Scientist: The target is perlucin-like isoform X1 from Ostrea edulis, or possibly one domain of it: MTMSIMKTKILATCLVLVCSTTDGCGIGWLQFKDKCYLFTNTQASWGTAQIICGAFRSHLAEPKTKSESHCLMNHTDNLGGNFWIGISDIVKEGKWIYTSTQHPVVIHDFHPTNPNSQNISDCVALRHDYQGHWSDEPCHTTFYFICEKENVDHGLLIG

The starting binder is: MDLIEFIEEMEYLVNSGAITEEELDEAFAKFFAENPDMSPEELIIFIAVKNFFMDQIRRRSEQ

Modelled complex:
């Protein structure tokens, strides 16, 4: 009961801005439209973060609209910390792709000073000191991370 | 050894084919016994990753 109240306060803060609560997504997952997001409190390298998200039948977050990107940016800024997402240029320098599909990114939310580290910063994180904007970072850096999966109940059938 | 280092080691063994289901189960049981103070999130990750690796091994043996 008491721990539930503390978690409710954190979720209510998120609700004020953009992201909704965990309805339909499961405990610990935040809903936004047809997506579910998990902001971890465990840090890992980019590659290990991808494994862990895979174990949750998900993948690192892949924002495809400005509204999705702003939801993630706002929550990152509120939490404080740096979070990996599923965007990299590991395959070809300067060509940012979504890891799950290998398709080029369709939006950008890099901080104005980024990307800034050719050949050594091939992975994308959301940075709290950039108010959640994207930064290119060395993929072995240990950050928190964001997992994403489809919200099956939201995108369902009768809609 | 922390949880992330353990996961990285297990991934290597699973991907190389060097570990059986029984050996994976024993390795995870040993880590659990040696790390009784995992946080709730770490425990959720631990269980999910064990099942994920177990499924990978099982799918390979079904070929």
């Amino acid at each position: 009961m008491t721990m539930s109240i503390m978690k409710t306060k954190i979720l209510a803060t998120c609700l004020v801005l953009v992201c909704s609560t965990t309805d339909g997504c499961g405990i610990g997952w935040l809903q936004f439209k047809d997506k579910c997001y998990l902001f971890t409190n465990t840090q890992a390298s980019w590659g290990t973060a991808q494994i862990i998200c895979g174990a949750f039948r998900s993948h690192l977050a892949e924002p495809k609209t400005k509204s999705e990107s702003h939801c993630l940016m706002n929550h990152t800024d509120n939490l404080g910390g740096n979070f990996w997402i599923g965007i990299s240029d590991i395959v070809k320098e300067g060509k940012w792709i979504y890891t799950s599909t290998q398709h080029p990114v369709v939006i950008h939310d890099f901080h104005p000073t980024n990307p800034n580290s050719q050949n050594i910063s091939d992975c994308v994180a959301l940075r709290h000191d950039y108010q959640g904007h994207w930064s290119d970072e060395p993929c072995h850096t240990t950050f928190y991370f964001i997992c994403e999966k489809e919200n099956v109940d939201h995108g369902l059938l009768i809609g | 050894m922390d949880l992330i280092e353990f996961i990285e080691e297990m991934e290597y063994l699973v991907n190389s084919g060097a570990i059986t289901e029984e050996e994976l189960d024993e390795a995870f049981a040993k880590f659990f016994a040696e790390n009784p103070d995992m946080s709730p999130e770490e425990l959720i990750i631990f269980i999910a990753v064990k099942n994920f690796f177990m499924d990978q091994i099982r799918r390979r043996s079904e070929q």

All structures and changes in binding here are computed, not measured.

The binder's Ile7 touches the target's Ile52, Glu11 touches Ile51, and Ile45 meets Thr42, Ile52 and Phe56. With I7V+E11F+I45L, would the complex be more or less stable?

Colleague: Much less stable, by prediction, with no reliable placement on the target. Shortening one isoleucine and reshaping another may loosen the fit around target Ile52, but no mutation is tested alone.

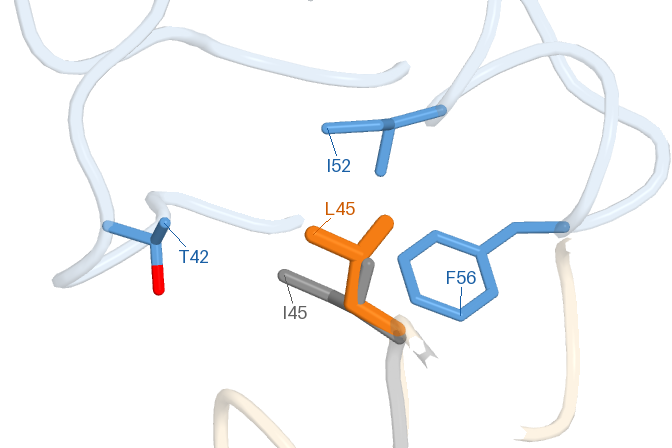
I45L beside target Thr42, Ile52 and Phe56, with the old side chain gray, the new one orange and target residues blue. The close-ups each come from a single predicted structure, whose polar contacts are dashed; the text goes by what most predictions agree on, which may be fewer bonds.

Scientist: Binder Glu8 hydrogen-bonds to target Thr48, and Glu11 lies against target Ile51. Is binding gained or reduced with E8G+E11K?

Colleague: Sharply reduced in the prediction, and no trustworthy pose emerges. Glycine has no side chain to reach Thr48 and tends to weaken helices, which could contribute.

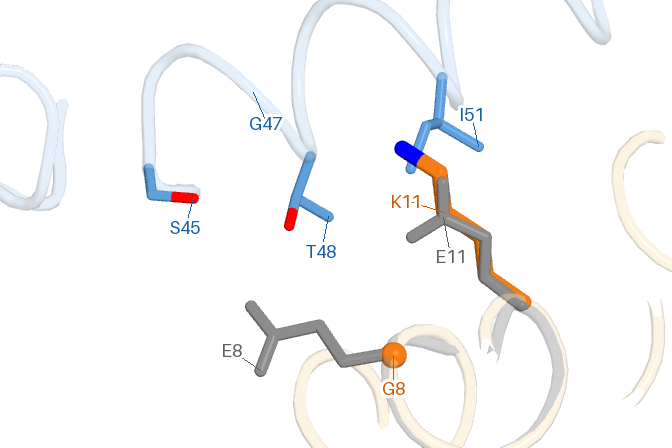
E8G+E11K near target Thr48 and Ile51.

Scientist: In the binder's third helix, Glu41 touches target Thr40 and hydrogen-bonds to Thr42 and the backbone of Asn41 and Thr42. Ile44 rests against target Phe56. Is E41Q+I44E harmful or helpful?

Colleague: Very harmful, the predictions suggest. Gln41 bonds to the target backbone at Phe39 and Asn41, binder Ile45 loses Thr42, and Glu44 only grazes Phe56. A carboxylate is probably a poor partner for that greasy ring.

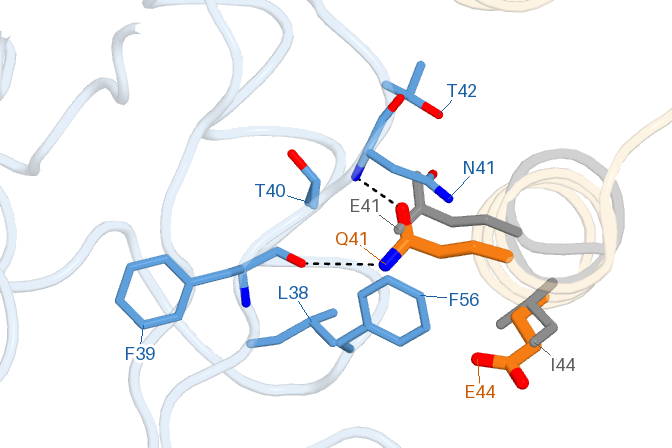
E41Q+I44E with target Phe39, Asn41, Thr42 and Phe56.

Scientist: Would you expect E11Y+E41K to destabilise the complex? It replaces the binder glutamates beside target Ile51 and the target's Thr40–Thr42 loop.

Colleague: Yes, it is likely destabilised severely, and its geometry is uncertain. Lysine cannot accept hydrogen bonds as Glu41 can, though the tyrosine may share the blame.

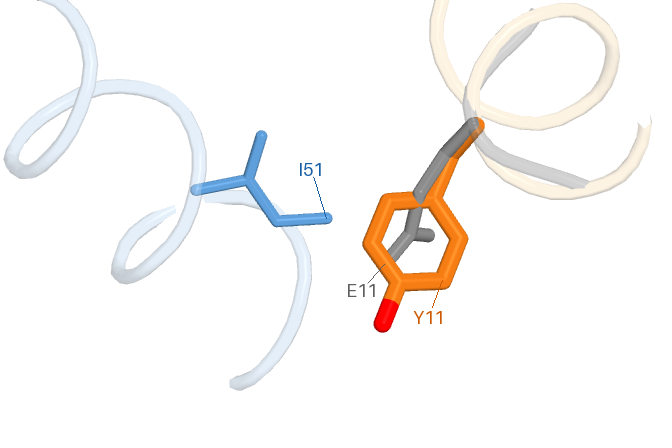
E11Y beside target Ile51.

Scientist: E8N+F53N changes the binder's hydrogen-bond partner for target Thr48 and a ring touching target Ile51. Stronger or weaker binding?

Colleague: Far weaker, as modelled, with no dependable pose. Asparagine may be too short to reach Thr48 and too polar to cover Ile51.

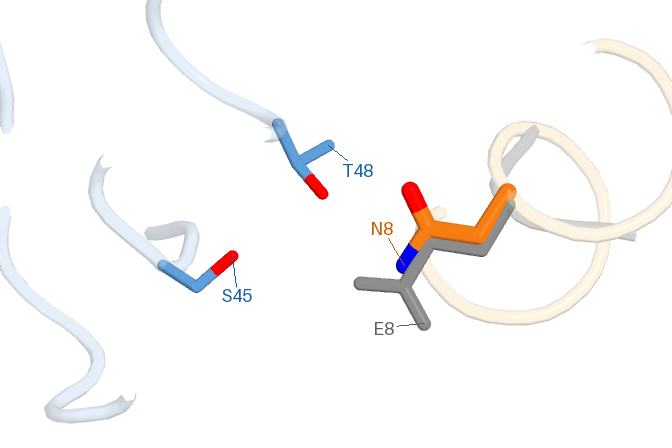
E8N near target Ser45 and Thr48.

Scientist: Binder Glu11 and Phe53 both contact target Ile51. Would E11R+F53Y make the complex more or less stable?

Colleague: Much less stable, it's predicted. The charge reversal or the added hydroxyl might be unwelcome there, but without a credible pose, contacts can't explain it.

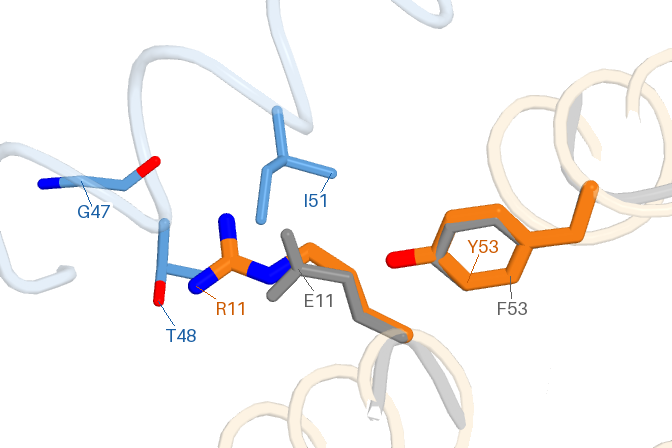
E11R+F53Y near target Gly47, Thr48 and Ile51.

Scientist: Binder Phe52 covers target Gly54 and Ala55, while Glu8 and Glu11 meet Thr48 and Ile51. Is binding gained or reduced with E8K+E11R+F52E?

Colleague: Predicted binding is greatly reduced, and the binder finds no convincing position. Two charge reversals accompany the loss of a ring suited to that flat patch, so the causes are entangled.

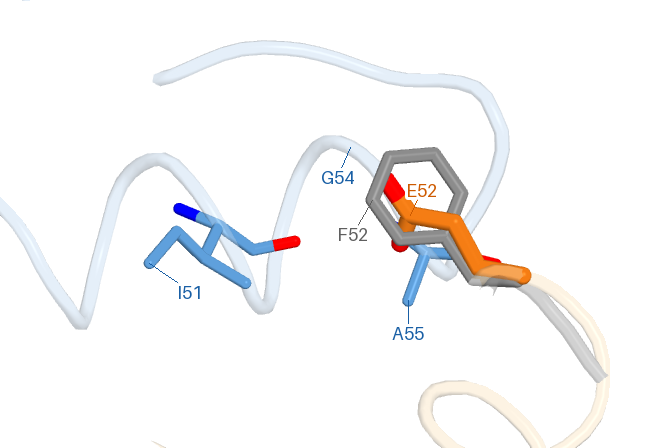
F52E near target Ile51, Gly54 and Ala55.

Scientist: Binder Ala48 sits against target Ala55 and Phe56, and Glu11 against Ile51. Is E11G+A48I harmful or helpful?

Colleague: Apparently very harmful, with no reliable model of the complex. Isoleucine may crowd a space that fits alanine, and glycine may loosen the first helix.

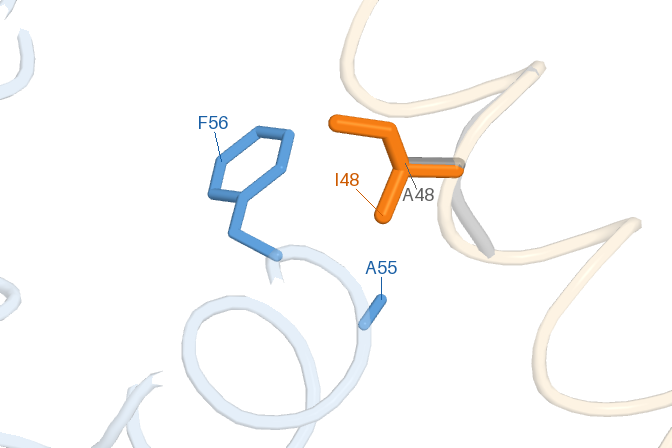
A48I beside target Ala55 and Phe56.

Scientist: Ser39, in a binder loop, has no lasting target contact, while Glu41 bonds to target Asn41 and Thr42. Would you expect S39D+E41Q to destabilise the complex?

Colleague: No, it is likely stabilised, and this mutant becomes the running best. Asp39 gains a hydrogen bond to target Asn41. Gln41, whose amide can donate as well as accept, again bonds to the Phe39 and Asn41 backbone, and binder Ile45 again loses Thr42. That points to I44E as the earlier problem, unless Asp39 is compensating for the glutamine here.

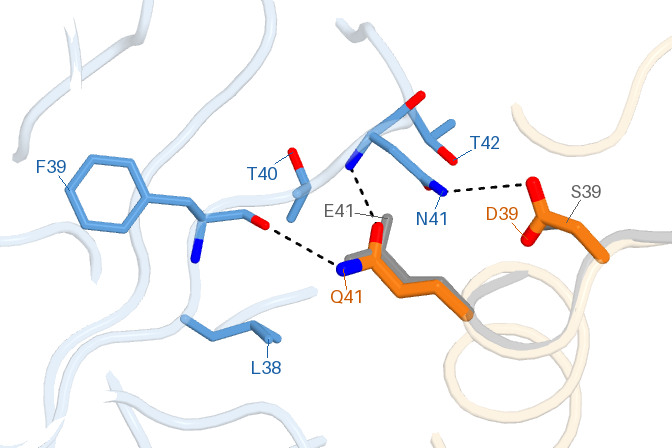
S39D+E41Q with target Phe39, Thr40, Asn41 and Thr42.

Scientist: On that design, Q41N+F52A+F53A changes this backbone-bonding glutamine and the binder rings over target Gly54, Ala55 and Ile51. Stronger or weaker?

Colleague: Much weaker in the prediction, without a settled pose. The alanines remove considerable hydrophobic surface, and asparagine may fall short of the target backbone.

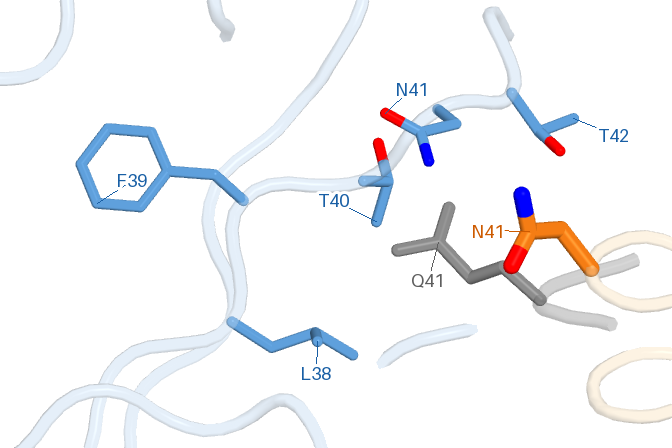
Q41N near target Phe39, Thr40 and Asn41.

Scientist: Binder Ile4 touches target Thr42 and Ala44, Ile44 touches Phe56, and Val49 touches Ile52. With I4L+I44V+V49Q, is the complex more or less stable?

Colleague: The computed complex is far less stable and can't be placed with confidence. Valine may cover Phe56 less well, and glutamine brings polarity next to Ile52.

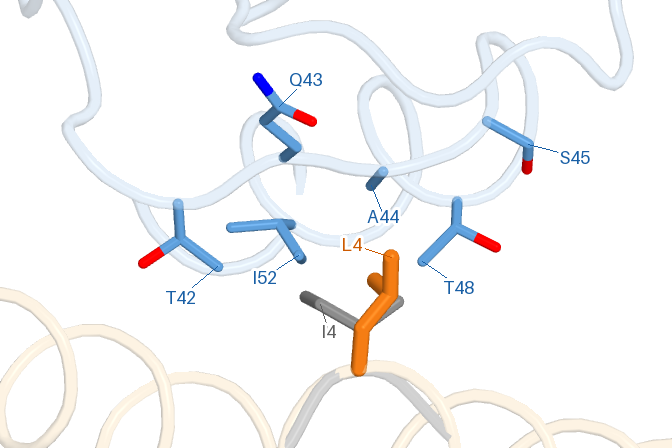
I4L near target Thr42, Ala44 and Thr48.

Scientist: I4V+M54A changes that same binder Ile4, plus Met54, which has no persistent target contact. Is binding gained or reduced?

Colleague: Gained, according to the prediction, so both mutations join the running best. Val4 keeps target Ala44 but loses Thr42, and Ala54 makes no regular contact either. The contacts don't explain the improvement.

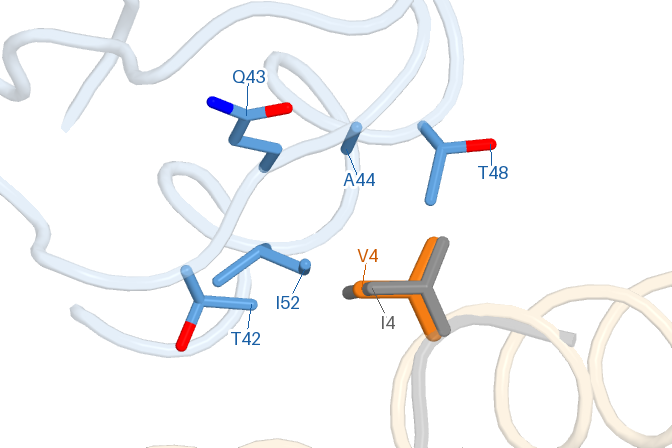
I4V near target Thr42, Ala44 and Thr48.

Scientist: Binder Glu11 still touches target Ile51, whereas Asn15 and Lys50 have no consistent target partner. Is E11H+N15T+K50H harmful or helpful?

Colleague: Helpful, the predictions suggest, and all three are carried forward. His11 lies against Ile51, while Thr15 and His50 still lack partners. A compact, mostly neutral ring may suit Ile51 better than a carboxylate, but histidine's share isn't isolated.

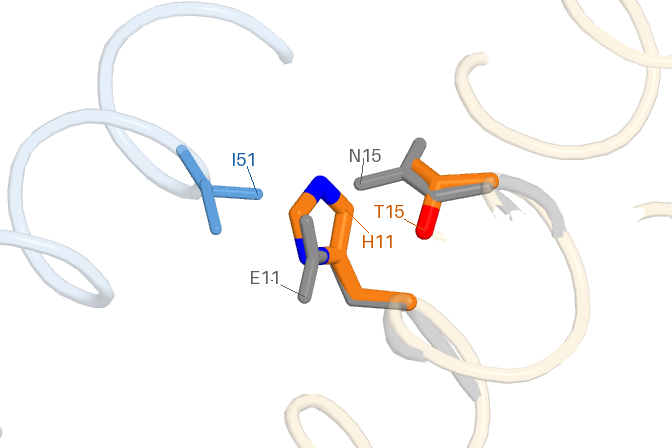
E11H+N15T with target Ile51.

Scientist: Binder Ile45 now rests against target Ile52 and Phe56, and Val49 just brushes Ile52 and Ala55. Would you expect I45Y+V49K to destabilise the complex?

Colleague: Yes, it is likely destabilised badly, leaving no clear pose. Tyrosine may be too bulky, and lysine brings charge to a nonpolar patch.

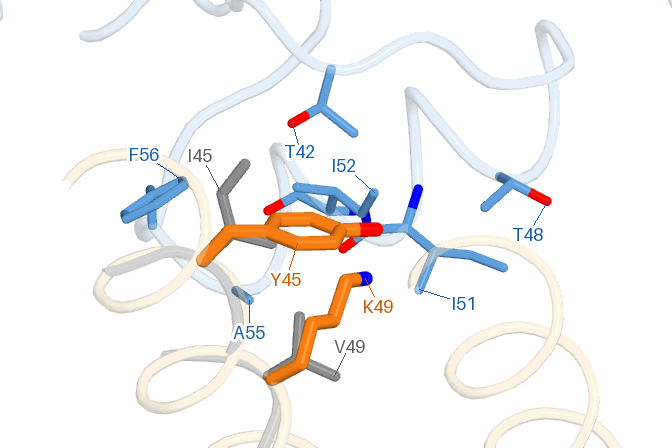
I45Y+V49K near target Ile52, Ala55 and Phe56.

Scientist: H11L+I45V+F52T alters the binder's contacts with target Ile51, with Ile52 and Phe56, and with Gly54 and Ala55, respectively. Stronger or weaker?

Colleague: Predicted to be far weaker, with the binding geometry unresolved. Shrinking two side chains probably leaves the target helix less well covered.

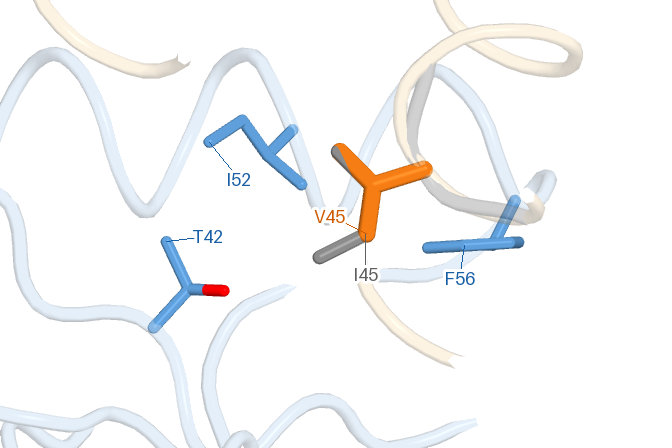
I45V near target Thr42, Ile52 and Phe56.

Scientist: Binder Gln41 bonds to the target backbone at Phe39 and Asn41, and Ile44 touches Phe56. Would Q41M+I44W make the complex more or less stable?

Colleague: About equally stable, as computed, so the running best stands. Met41 touches target Thr40 and Asn41 without hydrogen bonds. Trp44 reaches target Gly28 and Leu38 as well as Phe56, and binder Ile45 regains Thr42. Extra packing may offset the lost bonds.

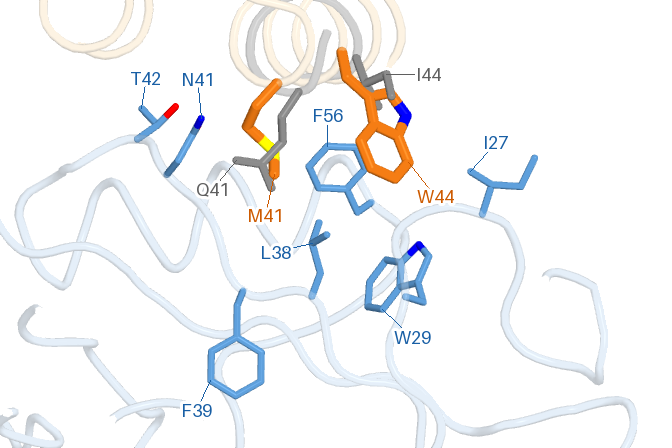
Q41M+I44W with target Leu38, Phe39, Asn41 and Phe56.

Scientist: Q41Y+F52V replaces that binder glutamine and the ring over target Gly54 and Ala55. Is binding gained or reduced?

Colleague: Heavily reduced in the prediction, with no believable pose. Tyrosine may fit the target loop poorly, and valine offers much less surface than phenylalanine.

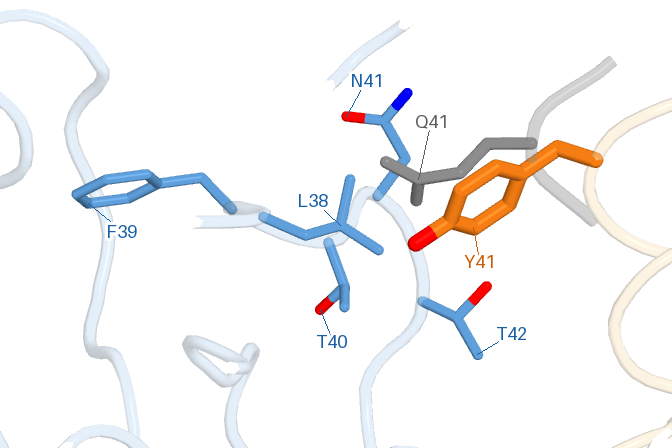
Q41Y near target Phe39, Thr40 and Asn41.

Scientist: Binder Ile45 meets target Ile52 and Phe56, and Phe52 covers Gly54 and Ala55. Is I45V+F52E harmful or helpful?

Colleague: Very harmful, going by the prediction. Val45 keeps both partners. Glu52 retains Ala55 and forms a salt bridge with target Arg57, but loses Gly54. That charge pair seems not to repay the lost ring and the smaller valine.

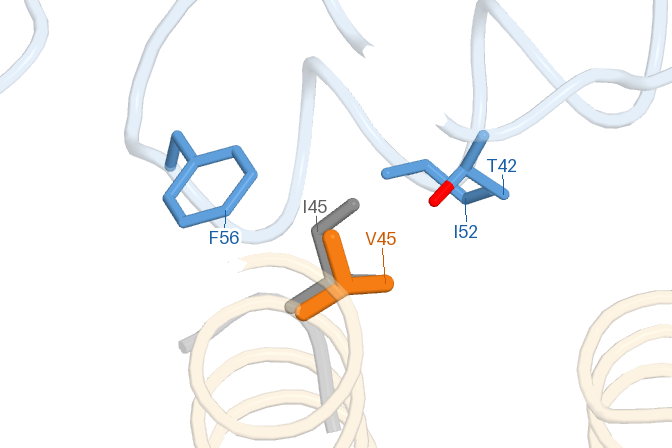
I45V beside target Thr42, Ile52 and Phe56.

Scientist: Which design comes out best overall?

Colleague: The one carrying I4V+E11H+N15T+S39D+E41Q+K50H+M54A. It has a confidently modelled interface and is predicted to bind far better than the start: MDLVEFIEEMHYLVTSGAITEEELDEAFAKFFAENPDMDPQELIIFIAVHNFFADQIRRRSEQ

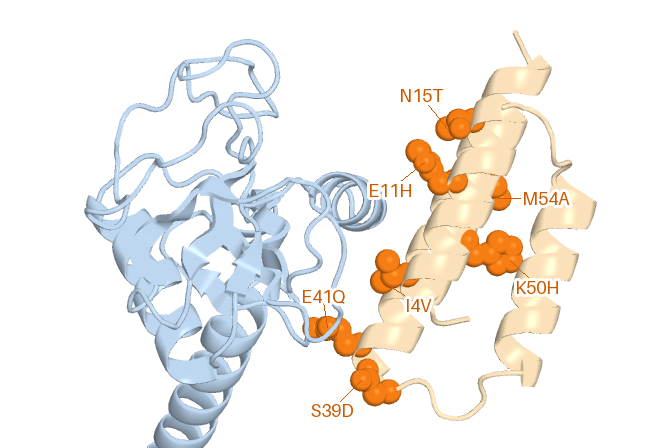
The whole final complex, with the target pale blue, the binder pale orange and side chains that differ from the start as orange spheres.

Scientist: So what does this target want from a binder?

Colleague: The predictions favor hydrophobic cover for the target helix from Ile51 to Phe56. The binder supplies Ile7 and Ile45 against Ile52, Ile44 against Phe56, a small Ala48 against Ala55 and Phe56, Phe52 over Gly54 and Ala55, and Phe53 with His11 beside Ile51. Nearby, binder Val4 suffices at target Ala44.

They also favor hydrogen bonds around that patch: binder Glu8 to target Thr48, Asp39 to Asn41, and Gln41 to the Phe39 and Asn41 backbone. Methionine at binder position 41 with tryptophan at 44 is a comparable alternative.

They disfavor charge at binder positions 44, 49 and 52, added bulk at 48, and replacing Glu8, Ile45, Phe52 or Phe53. Since every mutant combines several mutations, these single-position preferences remain inferences.